Binder design against a Bacteroidota acyl-CoA thioesterase

The target is an acyl-CoA thioesterase from a Bacteroidota bacterium.

Target sequence: MEIPIKPFLTQLPCPIRTYDIDSARHVSNIVYIRWLEDLRLQMLNEHFPLRPLFDQGITPVITRTEIDYRKALVLFDEPVGKIWMTDLGNIKFTIEAEILIGEEVAASARQEGIFYNMDNQRPARIPEELNEKYQAYFIV

Starting minibinder sequence: MKLTLFELFEKLSEVDDDNEELIYELFDNLDYSSISSSEVIIIEETEDGISFLLPNAFRDDDGRIFFYYEYVRIRYYR

Here is the predicted structure of the unmutated complex.
Amino acid sequence: MEIPIKPFLTQLPCPIRTYDIDSARHVSNIVYIRWLEDLRLQMLNEHFPLRPLFDQGITPVITRTEIDYRKALVLFDEPVGKIWMTDLGNIKFTIEAEILIGEEVAASARQEGIFYNMDNQRPARIPEELNEKYQAYFIV
Amino acid sequence: MKLTLFELFEKLSEVDDDNEELIYELFDNLDYSSISSSEVIIIEETEDGISFLLPNAFRDDDGRIFFYYEYVRIRYYR
């Protein structure tokens, strides 16, 4: 049985609070952005901690987010988010995520980003350690 | 030519990552004055979806605050 390769696959509960519900009685758009941030931070913490990057003056910046809403989420739903990296270039990276209820995908997302050097205000090349960890997923 | 942050990120999405010189050039041409507000800026809103610029910021250890906009597109599936 073949399982797709999902580098840095990470999972986190995405709790819904009463204040997350908009006037249409569904989880509002901005809550999904927050969940994606939580998932990214967890993924980095598990696989490439953010603090050493900050010590080097480097921070990841999300430049684009695309979300497909497939099923509305409501109060008392208990969604789980999954996130993984789908591309890692010299400067740019791409991640994908799913927000699930059971096995059903309620939303899917794709985010593009770059590493950014706060000291010189220009893009930074990916850290070599991150590239090595990413490439290890593809070594047979 | 000077680029707004939105134009920069749109072009960045299309640039091949191997063309690092072009990526650096995009950022060299960023018009930082185009980053003018902490408000969400709606680009398009329809029954099928919405796209907007979401302001974001973070503070470094020296207390500097870095503002930027993320482009967000949300599509509503039937």

All structures and binding outcomes here are computed predictions, not measurements.

The first step mutates binder phenylalanine 9 to glutamine and valine 72 to glutamate. The predicted interaction is far weaker than that of the parent, the best design so far. Phe9 rests against target Thr63, and Val72 against target Ile33 and Thr65, whereas the variant cannot be placed reliably. Polar groups may suit these sites poorly, though either mutation could be responsible.

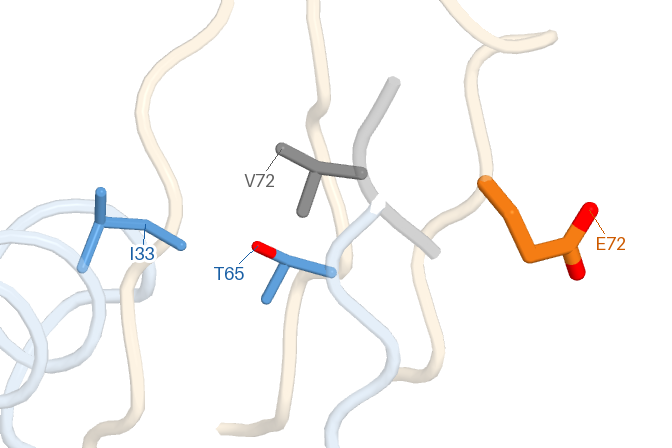
Valine 72 to glutamate, overlaid on the parent's pose near target Ile33 and Thr65, with the old side chain gray, the new one orange and target residues blue. Only one of the repeated predictions is pictured each time, with dashes for its possible hydrogen bonds; the discussion ignores those that don't recur across predictions.

Changing aspartate 61 to serine gives a variant predicted to bind about as well as the parent, which is kept. Serine removes a negative charge near target Asp55 but finds no stable partner of its own. Elsewhere, binder Phe66 meets target Gln121.

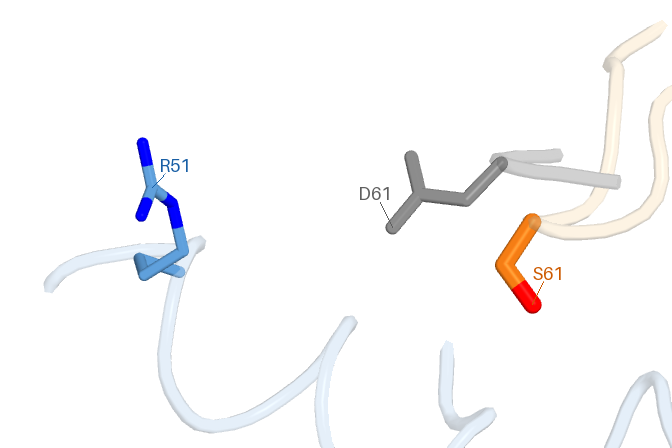
Aspartate 61 to serine, shown with target Arg51.

Mutating aspartate 17 to glutamine and tyrosine 24 to leucine is predicted to hurt binding severely. In the parent, Asp17 hydrogen-bonds to the backbone of target Asn90, Ile91 and Lys92, while Tyr24 lies against target Ile91, Arg122 and Pro123. The variant's placement is uncertain. A short carboxylate suits a loop's backbone amides, so its loss may matter, as may the loss of the ring.

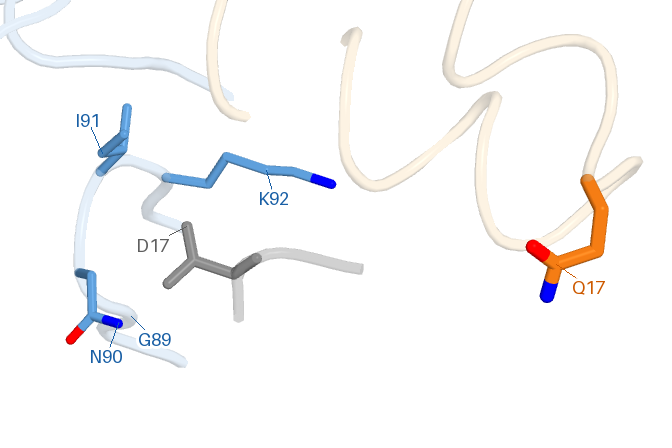
Aspartate 17 to glutamine, overlaid on the parent's pose beside target Gly89, Asn90, Ile91 and Lys92.

The next step examines aspartate 28 to threonine with glutamate 70 to tyrosine. Predicted binding is greatly diminished, and no dependable binding mode emerges. Threonine cannot keep Asp28's salt bridge to target Arg122. A bulky ring may also fit badly where Glu70 touches target Ile62 and hydrogen-bonds to Thr65.

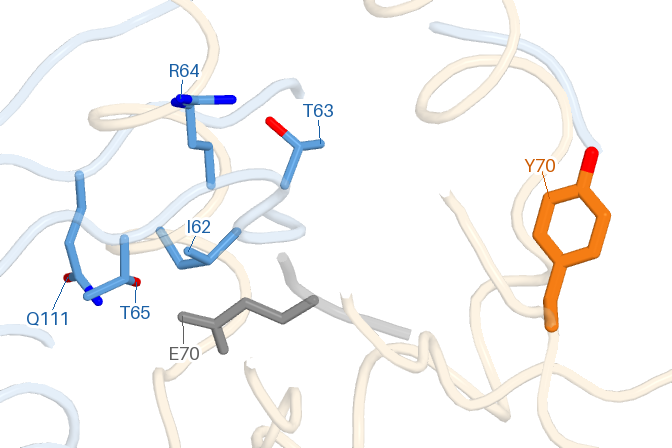
Glutamate 70 to tyrosine, overlaid on the parent's pose near target Ile62, Thr65 and Gln111.

With leucine 12 to proline and isoleucine 23 to methionine, the modelled interaction loses much of its strength, and the docking is unreliable. Leu12 makes a backbone hydrogen bond to target Lys92, and Ile23 sits against target Ile91, Lys92 and Pro123. Proline could distort the binder's first helix and displace that bond, although methionine's effect is not separated.

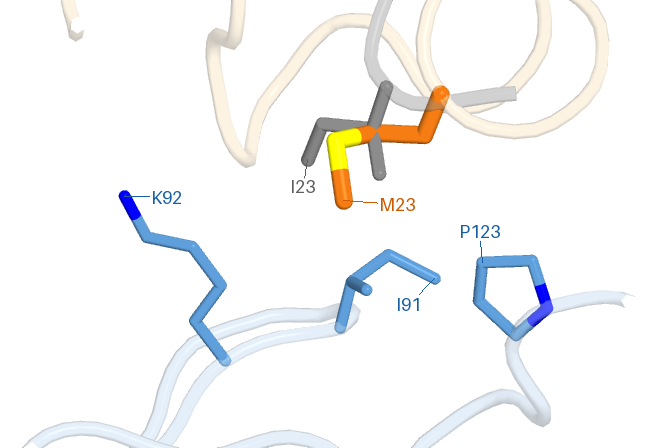
Isoleucine 23 to methionine, shown with target Ile91, Lys92 and Pro123.

The variant carrying phenylalanine 9 to leucine and serine 13 to histidine is a stronger predicted binder and becomes the parent. Leu9 keeps the contact with target Thr63. His13 hydrogen-bonds to target Glu112 as serine did, and also leans against target Arg64. The added reach may help, but the credit belongs to the pair.

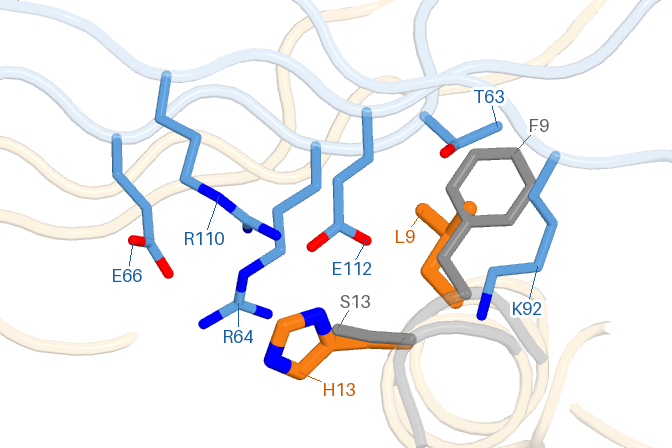
Phenylalanine 9 to leucine and serine 13 to histidine, near target Thr63, Arg64 and Glu112.

Aspartate 61 to serine, tried on this new parent, helps predicted binding and is carried forward. The charge near target Asp55 again disappears, but now serine hydrogen-bonds to the backbone of target Phe54. Binder Phe58 also reaches target Val61, while binder Tyr77 loses its packing against target Tyr69. Since the same mutation was neutral earlier, the benefit may depend on the new bond rather than on charge removal alone.

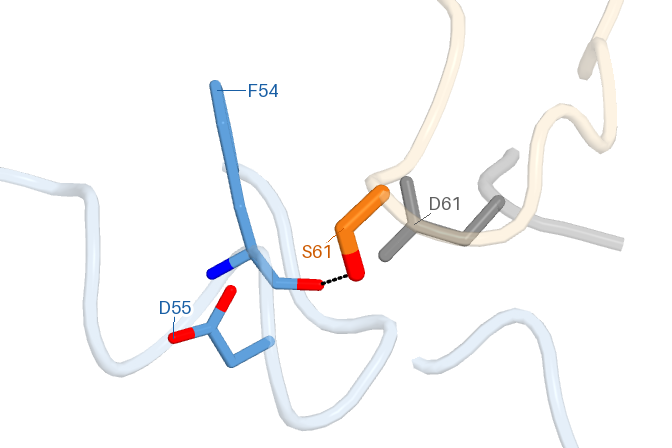
Aspartate 61 to serine, beside target Phe54 and Asp55.

Leucine 12 to glutamate is next examined with phenylalanine 66 to tyrosine. Computed binding falls sharply. Glu12 keeps the backbone bond and adds a salt bridge to target Lys92, but gives up leucine's packing against target Thr63 and Lys92 and brings a negative charge near target Glu112. Tyr66 trades target Met118 for Gln121. The salt bridge apparently cannot offset the other changes.

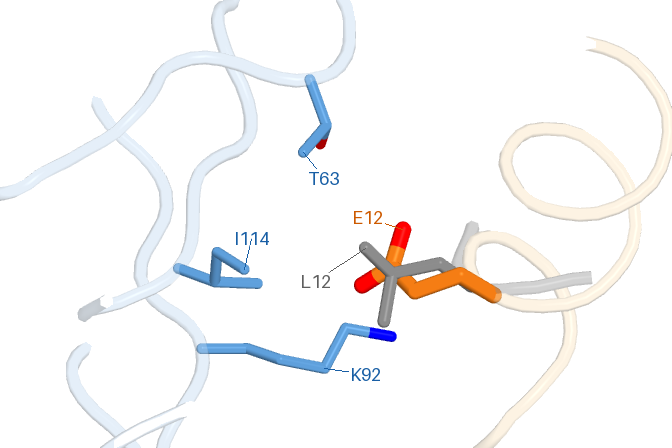
Leucine 12 to glutamate, among target Thr63, Lys92 and Ile114.

With arginine 78 to tyrosine, the predicted interaction keeps roughly the parent's strength, and the mutation is set aside. Arginine has no lasting partner, whereas tyrosine lies along target Tyr69, Arg70, Lys71 and Ala72. The contacts do not explain why this brings no gain.

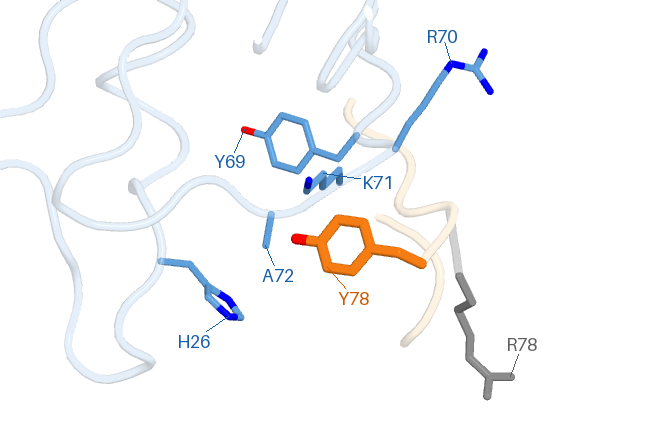
Arginine 78 to tyrosine, near target Tyr69, Arg70, Lys71 and Ala72.

The tyrosine 24 to tryptophan variant is predicted to bind more weakly than the parent. Tryptophan still touches target Ile91, Arg122 and Pro123, and adds a hydrogen bond to the Pro123 backbone. Nothing in these contacts accounts for the decline, though the larger ring may fit less comfortably.

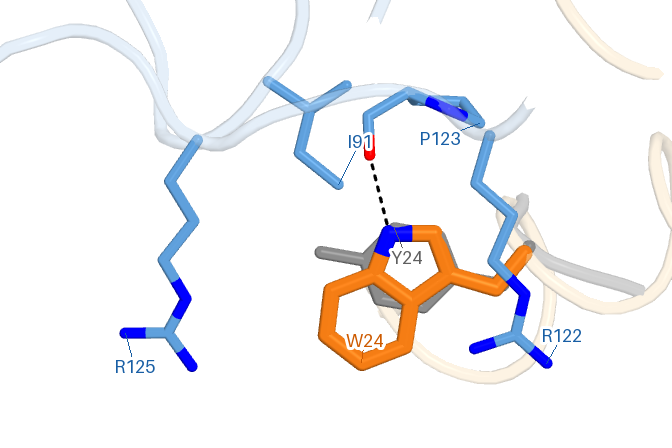
Tyrosine 24 to tryptophan, beside target Ile91, Arg122 and Pro123.

Changing tyrosine 71 to phenylalanine and arginine 75 to glutamine badly hurts predicted binding, leaving the binder's position unresolved. Both belong to a strand that pairs with the target's backbone from Thr63 to Tyr69. Tyr71 also rests on target Arg64, and Arg75 forms a salt bridge with target Asp68. Both replacements can in principle pair the same way, so the lost hydroxyl or charge is the likelier cause.

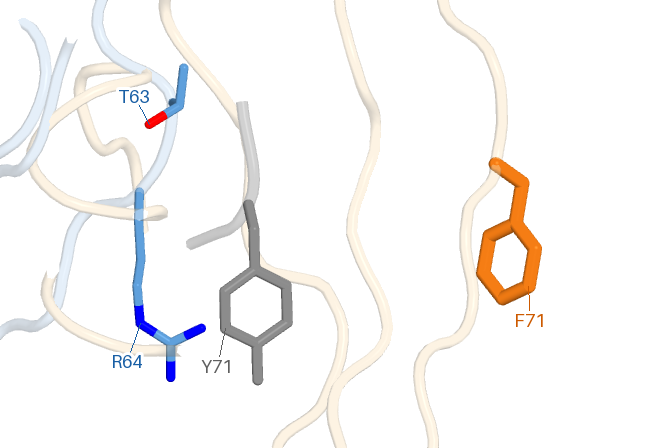
Tyrosine 71 to phenylalanine, overlaid on the parent's pose near target Thr63 and Arg64.

The following step examines glutamate 20 to alanine. Predicted binding is essentially unaffected, and the parent stays. Alanine gives up a hydrogen bond to target Asn90 and a salt bridge to target Arg125, but still touches target Ile91, which binder Asp17 now meets too. Those polar links therefore appear dispensable.

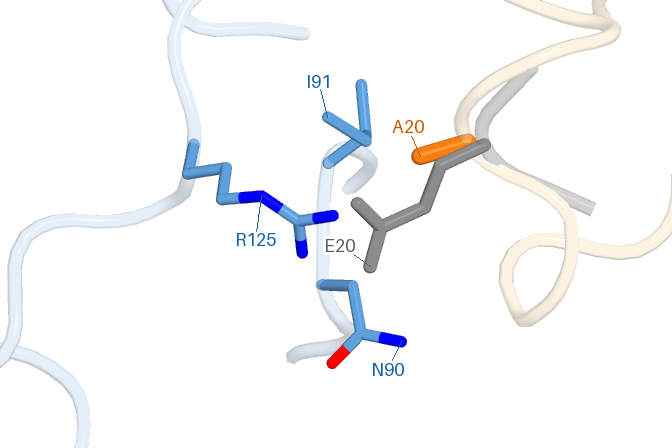
Glutamate 20 to alanine, near target Asn90, Ile91 and Arg125.

With histidine 13 to serine and isoleucine 74 to serine, the computed interaction weakens greatly. Ser13 keeps the bond to target Glu112 but no longer reaches target Arg64. Ser74 touches target Tyr69 in place of Asn29 and Ile67, and binder Val72 and Phe58 lose target Ile33 and Val61, respectively. Reduced packing at either mutated site could explain the drop.

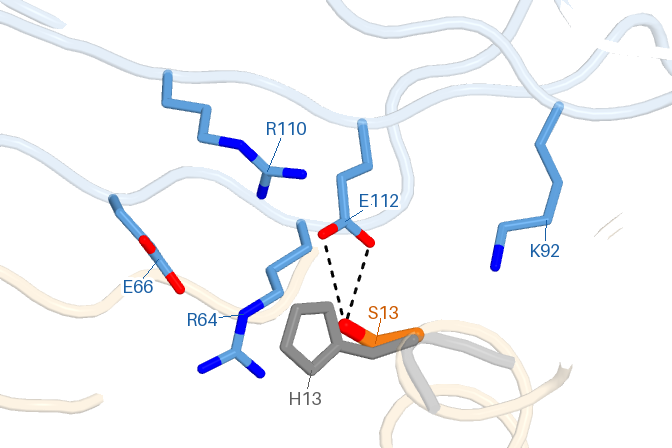
Histidine 13 to serine, near target Arg64 and Glu112.

The tyrosine 24 to glutamate variant is a weaker predicted binder than the parent. Glutamate makes a salt bridge with target Arg122 but abandons the ring's packing against target Ile91, Arg122 and Pro123. Together with the tryptophan result, this suggests that a well-fitted ring matters more here than an added polar bond.

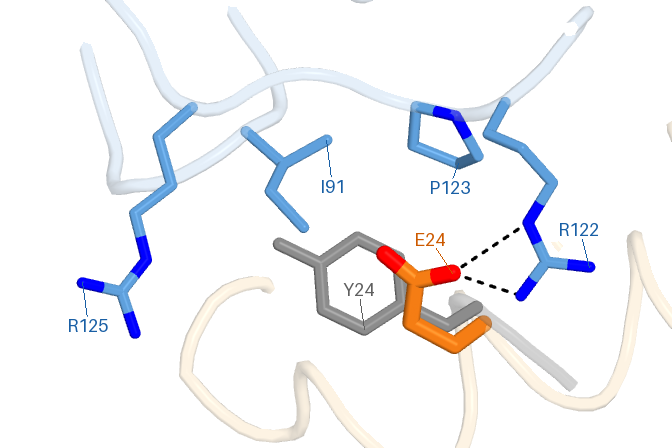
Tyrosine 24 to glutamate, beside target Ile91, Arg122 and Pro123.

Mutating leucine 12 to aspartate and aspartate 60 to glutamine is predicted to harm binding substantially. Asp12 retains the backbone bond to target Lys92 but loses the packing against target Thr63 and Lys92. Gln60 only grazes target Met118 and Gln121, where aspartate sat against Met118. Every replacement of Leu12 accompanies a large predicted loss, hinting that its nonpolar side chain matters, though none is tested alone.

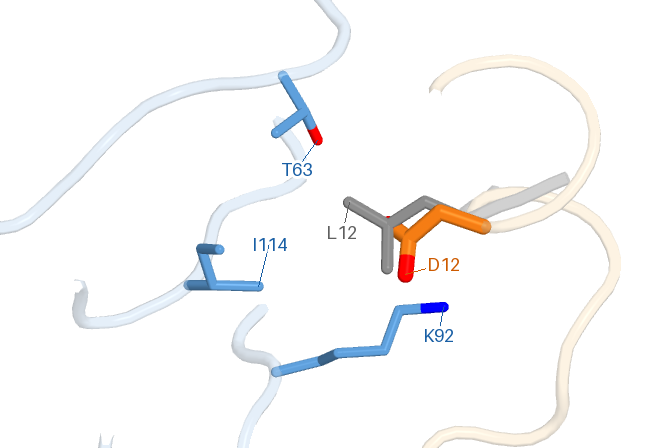
Leucine 12 to aspartate, among target Thr63, Lys92 and Ile114.

Phenylalanine 66 to valine is examined next with tyrosine 68 to methionine. Modelled binding is about unchanged, so neither is kept. Val66 loses the contact with target Met118, while Met68 holds on to target Val61 and adds Tyr116. Either both positions are tolerant or the effects cancel.

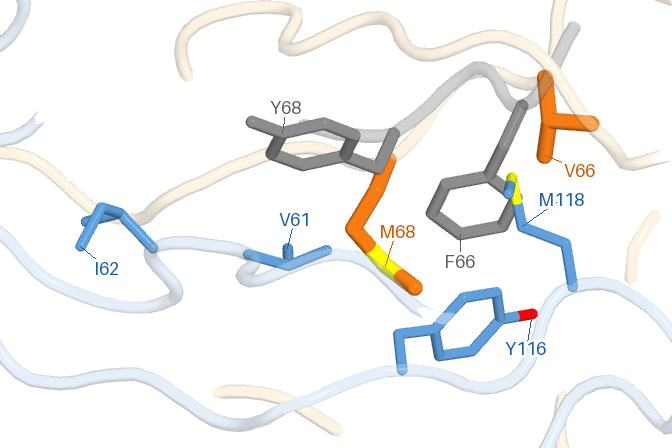
Phenylalanine 66 to valine and tyrosine 68 to methionine, near target Val61, Tyr116 and Met118.

With glutamate 70 to asparagine, the predicted interaction is far weaker, and the variant has no well-defined placement. Glu70 lies against target Ile62 and hydrogen-bonds to Thr65. Asparagine is shorter and uncharged, so glutamate's reach or charge is probably needed, which also fits the earlier variant containing tyrosine here.

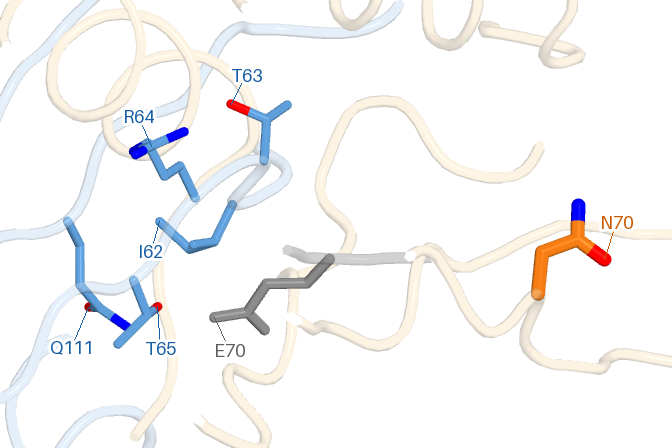
Glutamate 70 to asparagine, overlaid on the parent's pose near target Ile62, Thr65 and Gln111.

The variant with leucine 54 to tyrosine and arginine 78 to tyrosine is a stronger predicted binder than the parent and replaces it. Where the parent's Leu54 touches only target Ile30, Tyr54 covers Ile30 and Ile33, and binder Phe52 joins it on Ile33. Tyr78 again lies along target Tyr69 to Ala72. Because Tyr78 alone was neutral, the gain probably comes from fuller coverage of this nonpolar helix surface, though the two tyrosines may cooperate.

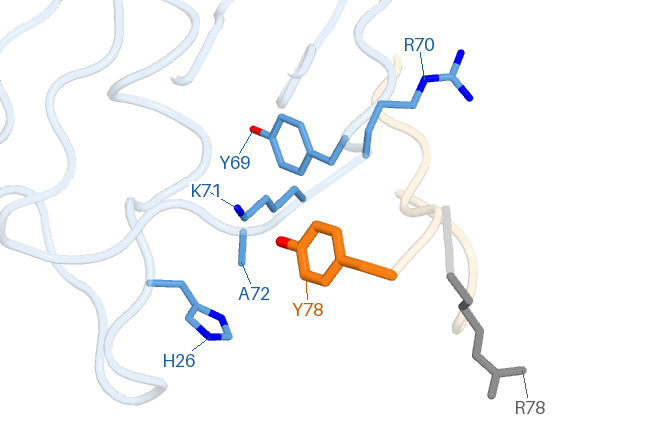
Arginine 78 to tyrosine, near target Tyr69, Arg70, Lys71 and Ala72.

This is the best design overall, predicted to bind far better than the start and with a confidently modelled interface. It carries the new residues Leu9, His13, Tyr54, Ser61 and Tyr78.

Final sequence: MKLTLFELLEKLHEVDDDNEELIYELFDNLDYSSISSSEVIIIEETEDGISFLYPNAFRDSDGRIFFYYEYVRIRYYY

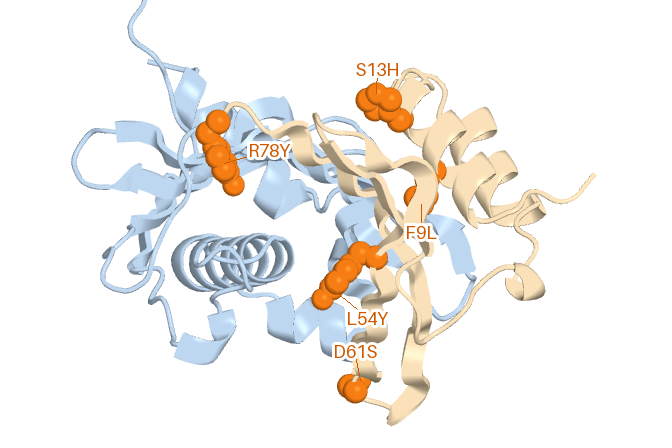
The final complex, with the target pale blue, the binder pale orange and side chains that differ from the start as orange spheres.

The predictions favor a binder strand paired with target Thr63 to Tyr69, with Glu70 bonding to target Thr65. They also favor nonpolar cover for target Ile30, Ile33 and Ile67, supplied by binder Phe52, Tyr54, Val72 and Ile74. Tyrosine is the best residue tried at binder position 24, against target Ile91, Arg122 and Pro123. Serine can improve on aspartate at position 61, near target Phe54 and Asp55.

On evidence from paired mutations only, the predictions favor Leu9 and Leu12 by target Thr63, His13 by target Arg64 and Glu112, and Asp17 against the target's Asn90 to Lys92 backbone. The same caution applies to keeping binder Tyr71 and the salt bridges from binder Asp28 and Arg75 to target Arg122 and Asp68. Binder positions 20, 66, 68 and 78 appear more forgiving. The changes to avoid are shortening Glu70, enlarging the ring at position 24, putting proline into the first helix, and trading nonpolar packing for a charge, even one that forms a salt bridge.